# Nanobody replacements against a GNAT family N-acetyltransferase

The surface this nanobody covers is built mostly from the β-strands of a GNAT family N-acetyltransferase from Alphaproteobacteria. It offers a hydrophobic patch to the binder's CDR2 loop and a more polar, charged region to CDR3.

Target sequence: MPTLQELRQKVDLELAGGWRVTVAVRENDVVGFVAMKPNEAVLNELFVRPEAIGSGVGQALLAHAKAVMPAGFTLFTRSANARARRFYENAGLIVLRQAAHPRTGEPVTYYRWNAP

Starting nanobody: QVQLQESGGGLVMTGGSLRLSCAVSGRTFSNLNYAWFRQAPGKEREFVSGMFGITGITYSADSVKDRFTISRDKTKNTVYLQMNSLKPEDTAVYYCAARETGQSSDIPDEDNYDYWGQGTQVTVSS

All structures and binding outcomes here are computed, not measured. Numbering runs sequentially along each chain and follows no antibody scheme. Each variant is made from the template, meaning the best design so far.

## Thr101Pro and Gln103Ala

Both original CDR3 residues only graze the target, around its Asn44, Glu45 and Phe76. The variant's predicted affinity increases, and it becomes the template.

Pro101 rests against target Glu45. Ala103 nestles against target Leu75 and Tyr88, and its backbone hydrogen-bonds to Phe76, Thr77 and Tyr88. A smaller side chain probably lets the main chain approach, though either replacement could supply the gain.

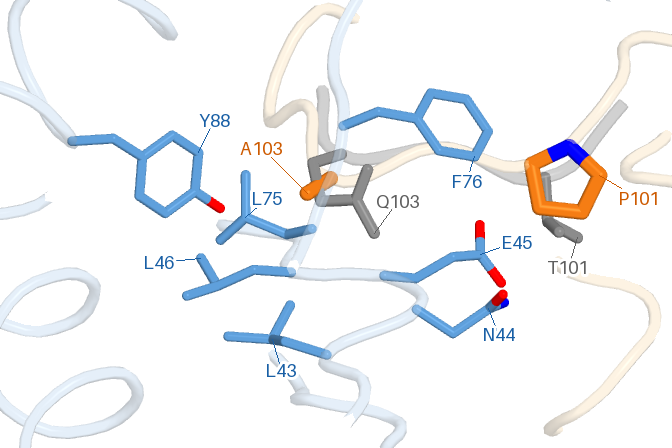
Thr101Pro and Gln103Ala near target Glu45, Leu75, Phe76 and Tyr88, with old side chains gray, new ones orange and target residues blue. The close-ups each come from a single predicted structure, whose polar contacts are dashed; some don't hold up in repeat predictions, and the text doesn't count them.

## Ala103Ile

Ala103 lies against target Leu75 and Tyr88. With isoleucine here, binding is predicted to drop sharply, so the template stands.

The binder shifts, and Ile103 meets target Phe76, Thr77, Arg78 and His101 without alanine's backbone hydrogen bonds. The branched side chain seems too bulky for the original niche.

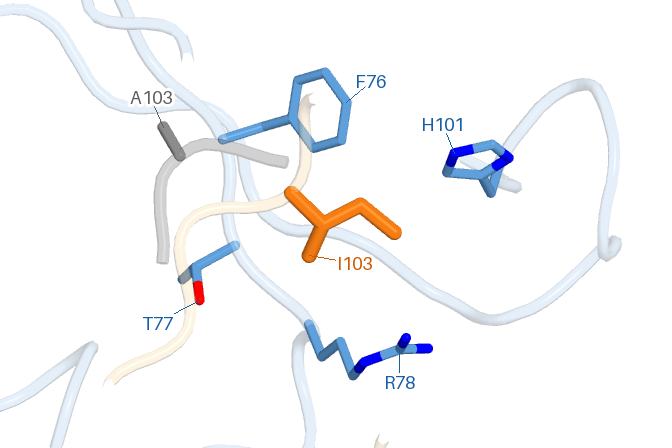
Ala103Ile near target Phe76, Thr77, Arg78 and His101, with the old binder laid onto the new pose.

## Tyr59Trp and Asn112Trp

Tyr59 in CDR2 brushes target Arg49, and Asn112 in CDR3 makes a backbone hydrogen bond to target Arg78. The pair leaves predicted affinity about as it is and is not kept.

Trp59 reaches target Phe47, while Trp112 keeps the bond and leans on target Arg78, Ala80 and Asn81. Contacts lost elsewhere, with target Arg49 and Pro50, may offset these additions.

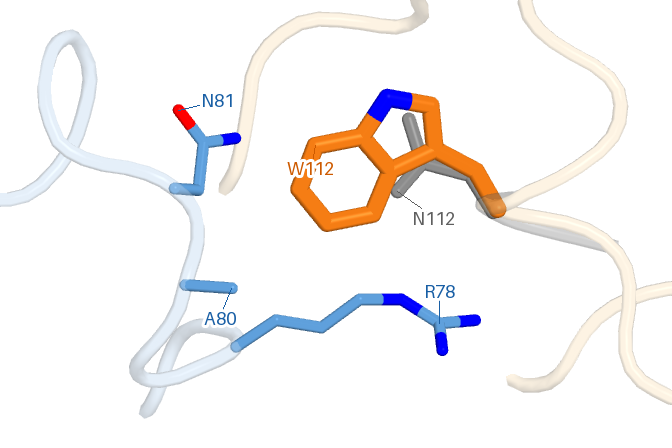
Asn112Trp beside target Arg78, Ala80 and Asn81.

## Ala103Phe and Asp114Gln

Ala103 shares a backbone hydrogen bond with target Phe76, while Asp114 in CDR3 forms a salt bridge with target Arg78 and touches Thr104. Relative to the template, this variant is predicted to bind worse and is set aside.

Phe103 contacts target Leu46, Ala84 and Tyr88 but loses the backbone bonds. Gln114 trades the salt bridge for a hydrogen bond to target Glu106. Either loss could matter.

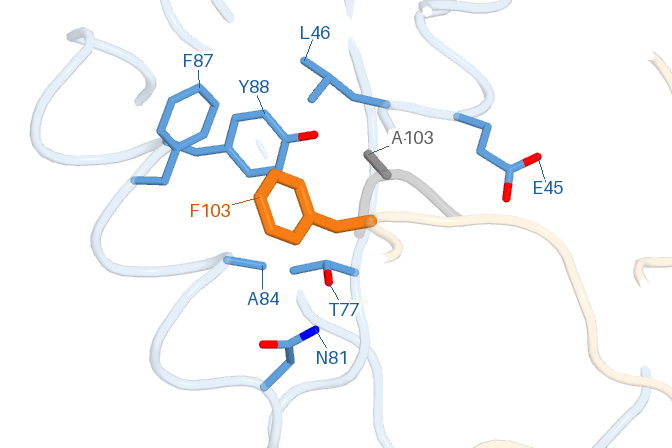
Ala103Phe among target Leu46, Ala84, Phe87 and Tyr88.

## Glu100Thr

Glu100 in CDR3 lies against target His101 and forms a salt bridge with target Arg103. The modelled affinity with threonine trails that of the template, so glutamate stays.

Thr100 hydrogen-bonds to target His101 but no longer reaches the arginine. A short, neutral side chain apparently cannot make up for the charge pair.

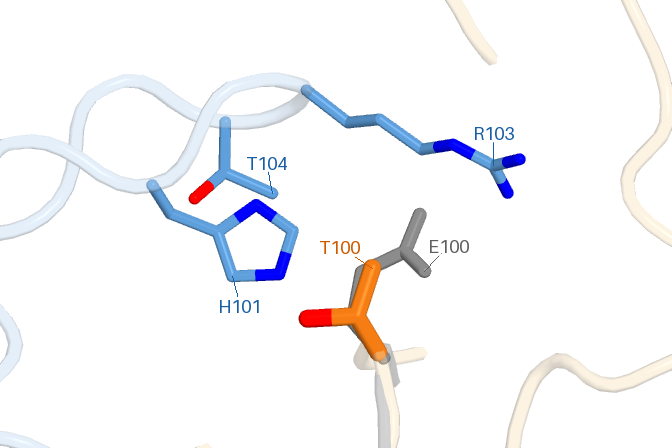
Glu100Thr beside target His101, Arg103 and Thr104.

## Ile57Ser and Ala103Phe

Ile57 in CDR2 touches target Val30 and Phe33, and Ala103 sits by target Leu75 and Tyr88. These replacements leave a much weaker predicted binder, and neither is kept.

The pose moves, Ser57 finds no lasting partner, and Phe103 lands near target Phe76, Arg78 and His101. Lost hydrophobic contact plausibly compounds crowding at binder position 103.

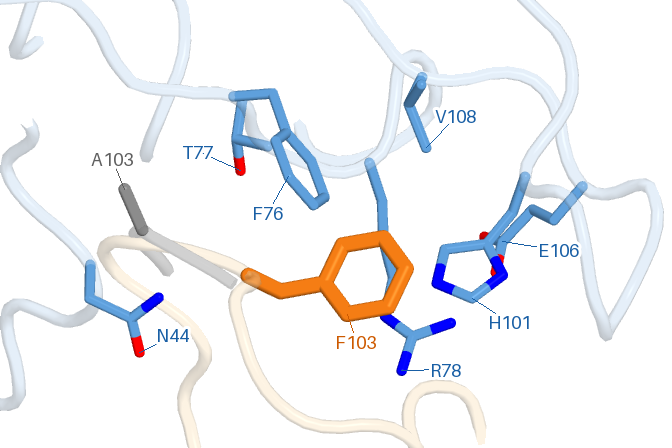
Ala103Phe near target Phe76, Thr77, Arg78, His101 and Val108.

## Gly102Asn

Gly102 in CDR3 only skims target Asn44, Glu45, Leu46 and Phe76. The variant's computed affinity rises, and Asn102 joins the template.

Asparagine settles against target Phe76 and Thr77, probably filling space that glycine leaves empty. Like glycine, it tolerates unusual backbone angles, which may suit this loop.

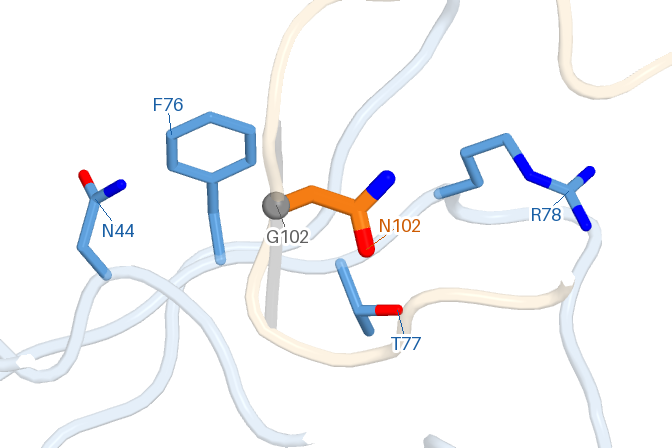
Gly102Asn beside target Asn44, Phe76, Thr77 and Arg78.

## Ala103Leu and Asp106Glu

Ala103 now pairs its backbone with those of target Asn44, Leu46 and Phe76. Asp106 in CDR3 hydrogen-bonds to target Asn81 and forms a salt bridge with Arg83. With both replaced, binding is expected to fall steeply, and the template is unchanged.

In a shifted pose, Leu103 touches target Arg78 and Glu106 loses both of aspartate's bonds. Leucine's bulk is a likely cause, but the longer acid may contribute.

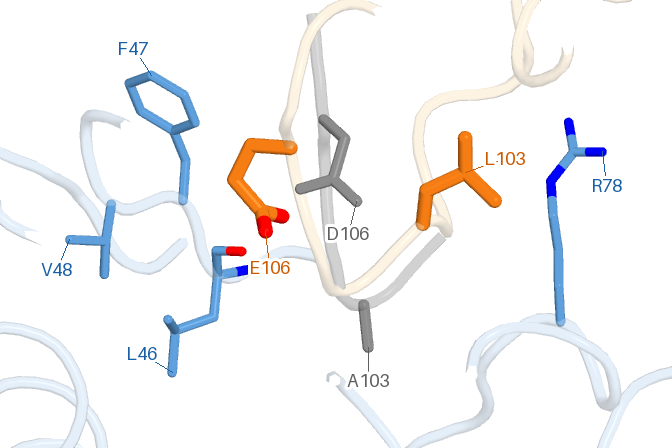
Ala103Leu and Asp106Glu near target Leu46, Phe47, Val48 and Arg78, with the old binder laid onto the new pose.

## Asn102Gly and Tyr115Ala

Asn102 rests on target Phe76 and Thr77, while Tyr115 in CDR3 brushes target Arg103 and Thr104. This pair weakens predicted affinity and is dropped.

Gly102 makes only glancing contact, and Ala115 holds none steadily. The result fits the earlier preference for asparagine, leaving the tyrosine's contribution uncertain.

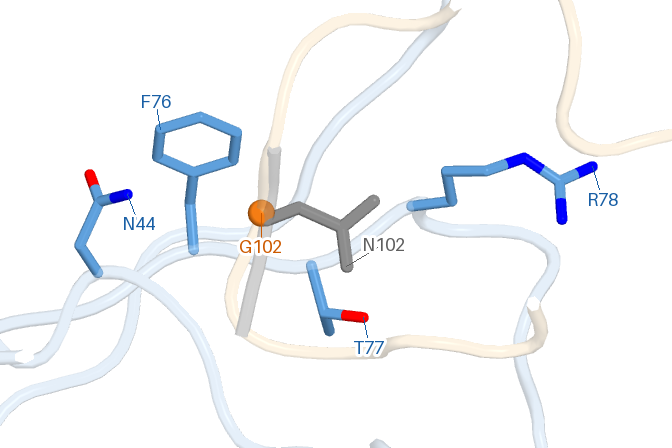
Asn102Gly beside target Asn44, Phe76, Thr77 and Arg78.

## Asn102Leu and Ala103Ile

Together these neighbours cover target Leu75, Phe76, Thr77 and Tyr88. Compared with the template, the variant is modelled to bind far worse and is discarded.

Both new side chains contact only target Phe76, and alanine's backbone bonds disappear. Ala103Ile is heavily penalized on its own, so leucine's share cannot be judged.

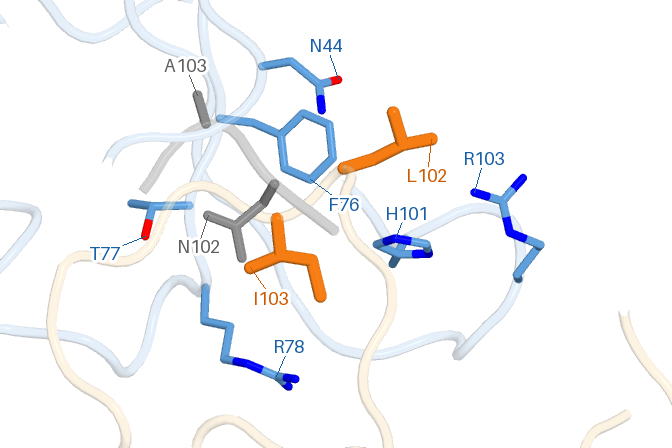
Asn102Leu and Ala103Ile near target Asn44, Phe76 and Thr77, with the old binder laid onto the new pose.

## Asn102Pro

Asn102 again starts against target Phe76 and Thr77. The predicted affinity with proline falls far short of the template's, so asparagine remains.

Pro102 keeps only target Phe76. Binder Pro101 also loses target Glu45, and Ala103 no longer presses against target Tyr88. A second consecutive proline probably restricts the backbone enough to unseat its neighbours.

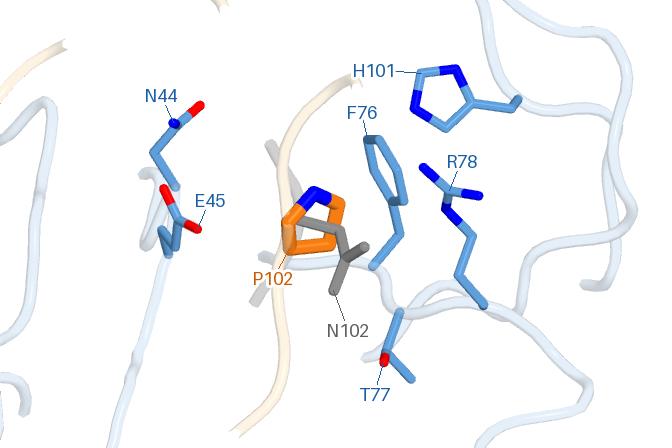
Asn102Pro near target Asn44, Glu45, Phe76 and Thr77.

## Arg99Ala and Asp114Ser

Arg99 in CDR3 now hardly reaches target Glu45, while Asp114 touches target Thr104 and sits near the similarly charged Glu106. The replacements make a stronger predicted binder, which becomes the template.

Ala99 has no stable target contact, and Ser114 keeps target Thr104 without the charge conflict. Binder Tyr59 gains target Arg49 and Glu51, and binder Pro108 gains target Pro50. Relieved repulsion may explain the gain, but neither replacement is tested alone.

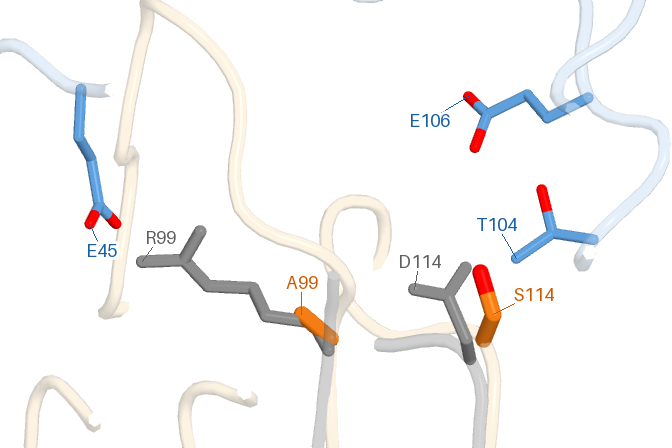
Arg99Ala and Asp114Ser near target Glu45, Thr104 and Glu106.

## Asn102Pro and Ser114Asp

Asn102 contacts target Phe76 and Thr77, and Ser114 contacts target Thr104. The variant's predicted affinity decreases greatly, and the template stays.

Pro102 again loses target Thr77, and binder Ser105 loses hydrogen bonds to target Glu45 and Leu46. Asp114 forms a salt bridge with target Arg78 but returns a negative charge near Glu106. Given its earlier effect, proline could account for much of the drop.

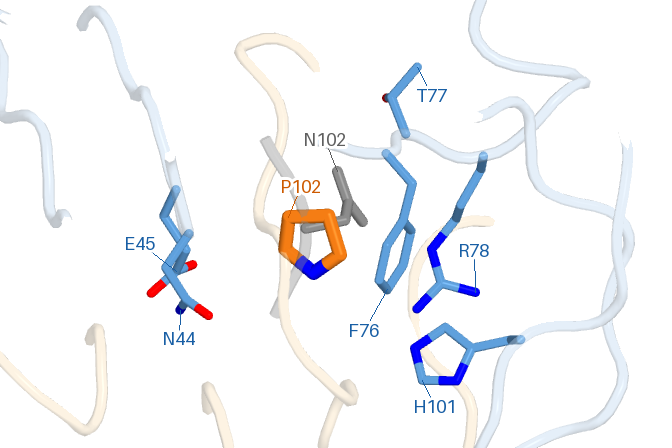
Asn102Pro beside target Glu45, Phe76, Thr77 and Arg78.

## Asn102Gly and Ser114Asp

The same two residues start against target Phe76, Thr77 and Thr104. With this pair applied, computed binding goes down, and neither is carried forward.

Gly102 gives up asparagine's close contact, and Asp114 again sits near both target Arg78 and Glu106. Its salt bridge with the arginine apparently cannot offset the pair's costs.

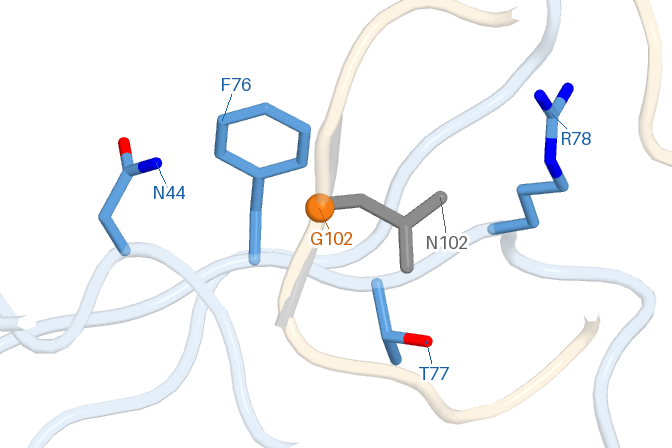
Asn102Gly near target Asn44, Phe76, Thr77 and Arg78.

## Arg27Leu and Asn112Tyr

Arg27 in CDR1 touches target Arg103 despite their shared charge, and Asn112 now only grazes target Arg78. These replacements leave predicted affinity roughly unchanged and are not adopted.

Leu27 has no persistent contact, and Tyr112 merely brushes target Glu45 and Arg78. Binder Asp106 gains a salt bridge with that arginine, so the contacts do not readily explain the flat result.

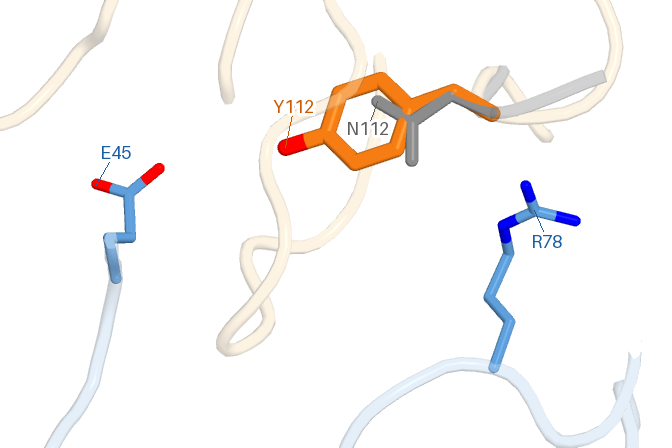
Asn112Tyr near target Glu45 and Arg78.

## The resulting design and the target's preferences

The best design carries Arg99Ala, Thr101Pro, Gly102Asn, Gln103Ala and Asp114Ser. It is predicted to bind far better than the starting nanobody, with a confidently modelled interface.

Final sequence: QVQLQESGGGLVMTGGSLRLSCAVSGRTFSNLNYAWFRQAPGKEREFVSGMFGITGITYSADSVKDRFTISRDKTKNTVYLQMNSLKPEDTAVYYCAAAEPNASSDIPDEDNYSYWGQGTQVTVSS

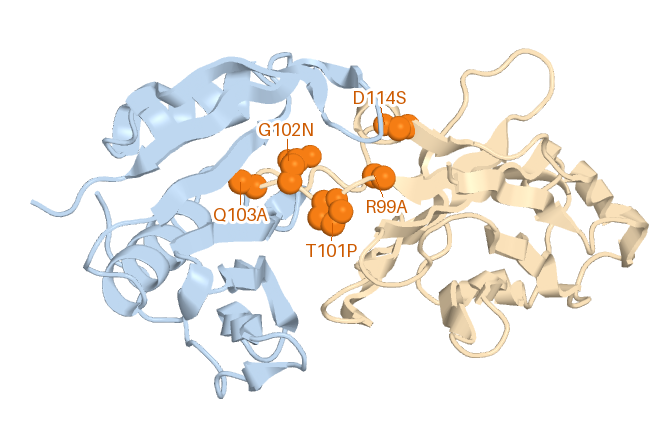
The whole complex, with the target pale blue, the binder pale orange and side chains that differ from the start as orange spheres.

The predictions favor a CDR3 that lies close enough to hydrogen-bond with the backbone of the target's strands, through binder Ala103 and Ser105. They favor alanine at binder position 103, asparagine at 102 against target Phe76 and Thr77, and glutamate at 100 facing target Arg103. Pro101, Ala99 and the neutral Ser114 belong to favorable pairs, though their separate contributions are unknown.

Around this core, binder Phe52, Ile54, Thr55 and Ile57 cover the hydrophobic patch of target Trp19, Val21, Phe33 and Phe47, which suggests keeping their nonpolar surface. Binder Asp106 and Asp109 supply negative charges for target Arg83 and Arg78.

Variants with aromatic residues at binder position 112 bring no clear predicted gain. The changes to avoid are bulk at binder position 103, proline or glycine at 102, and loss of the acidic side chain at 100.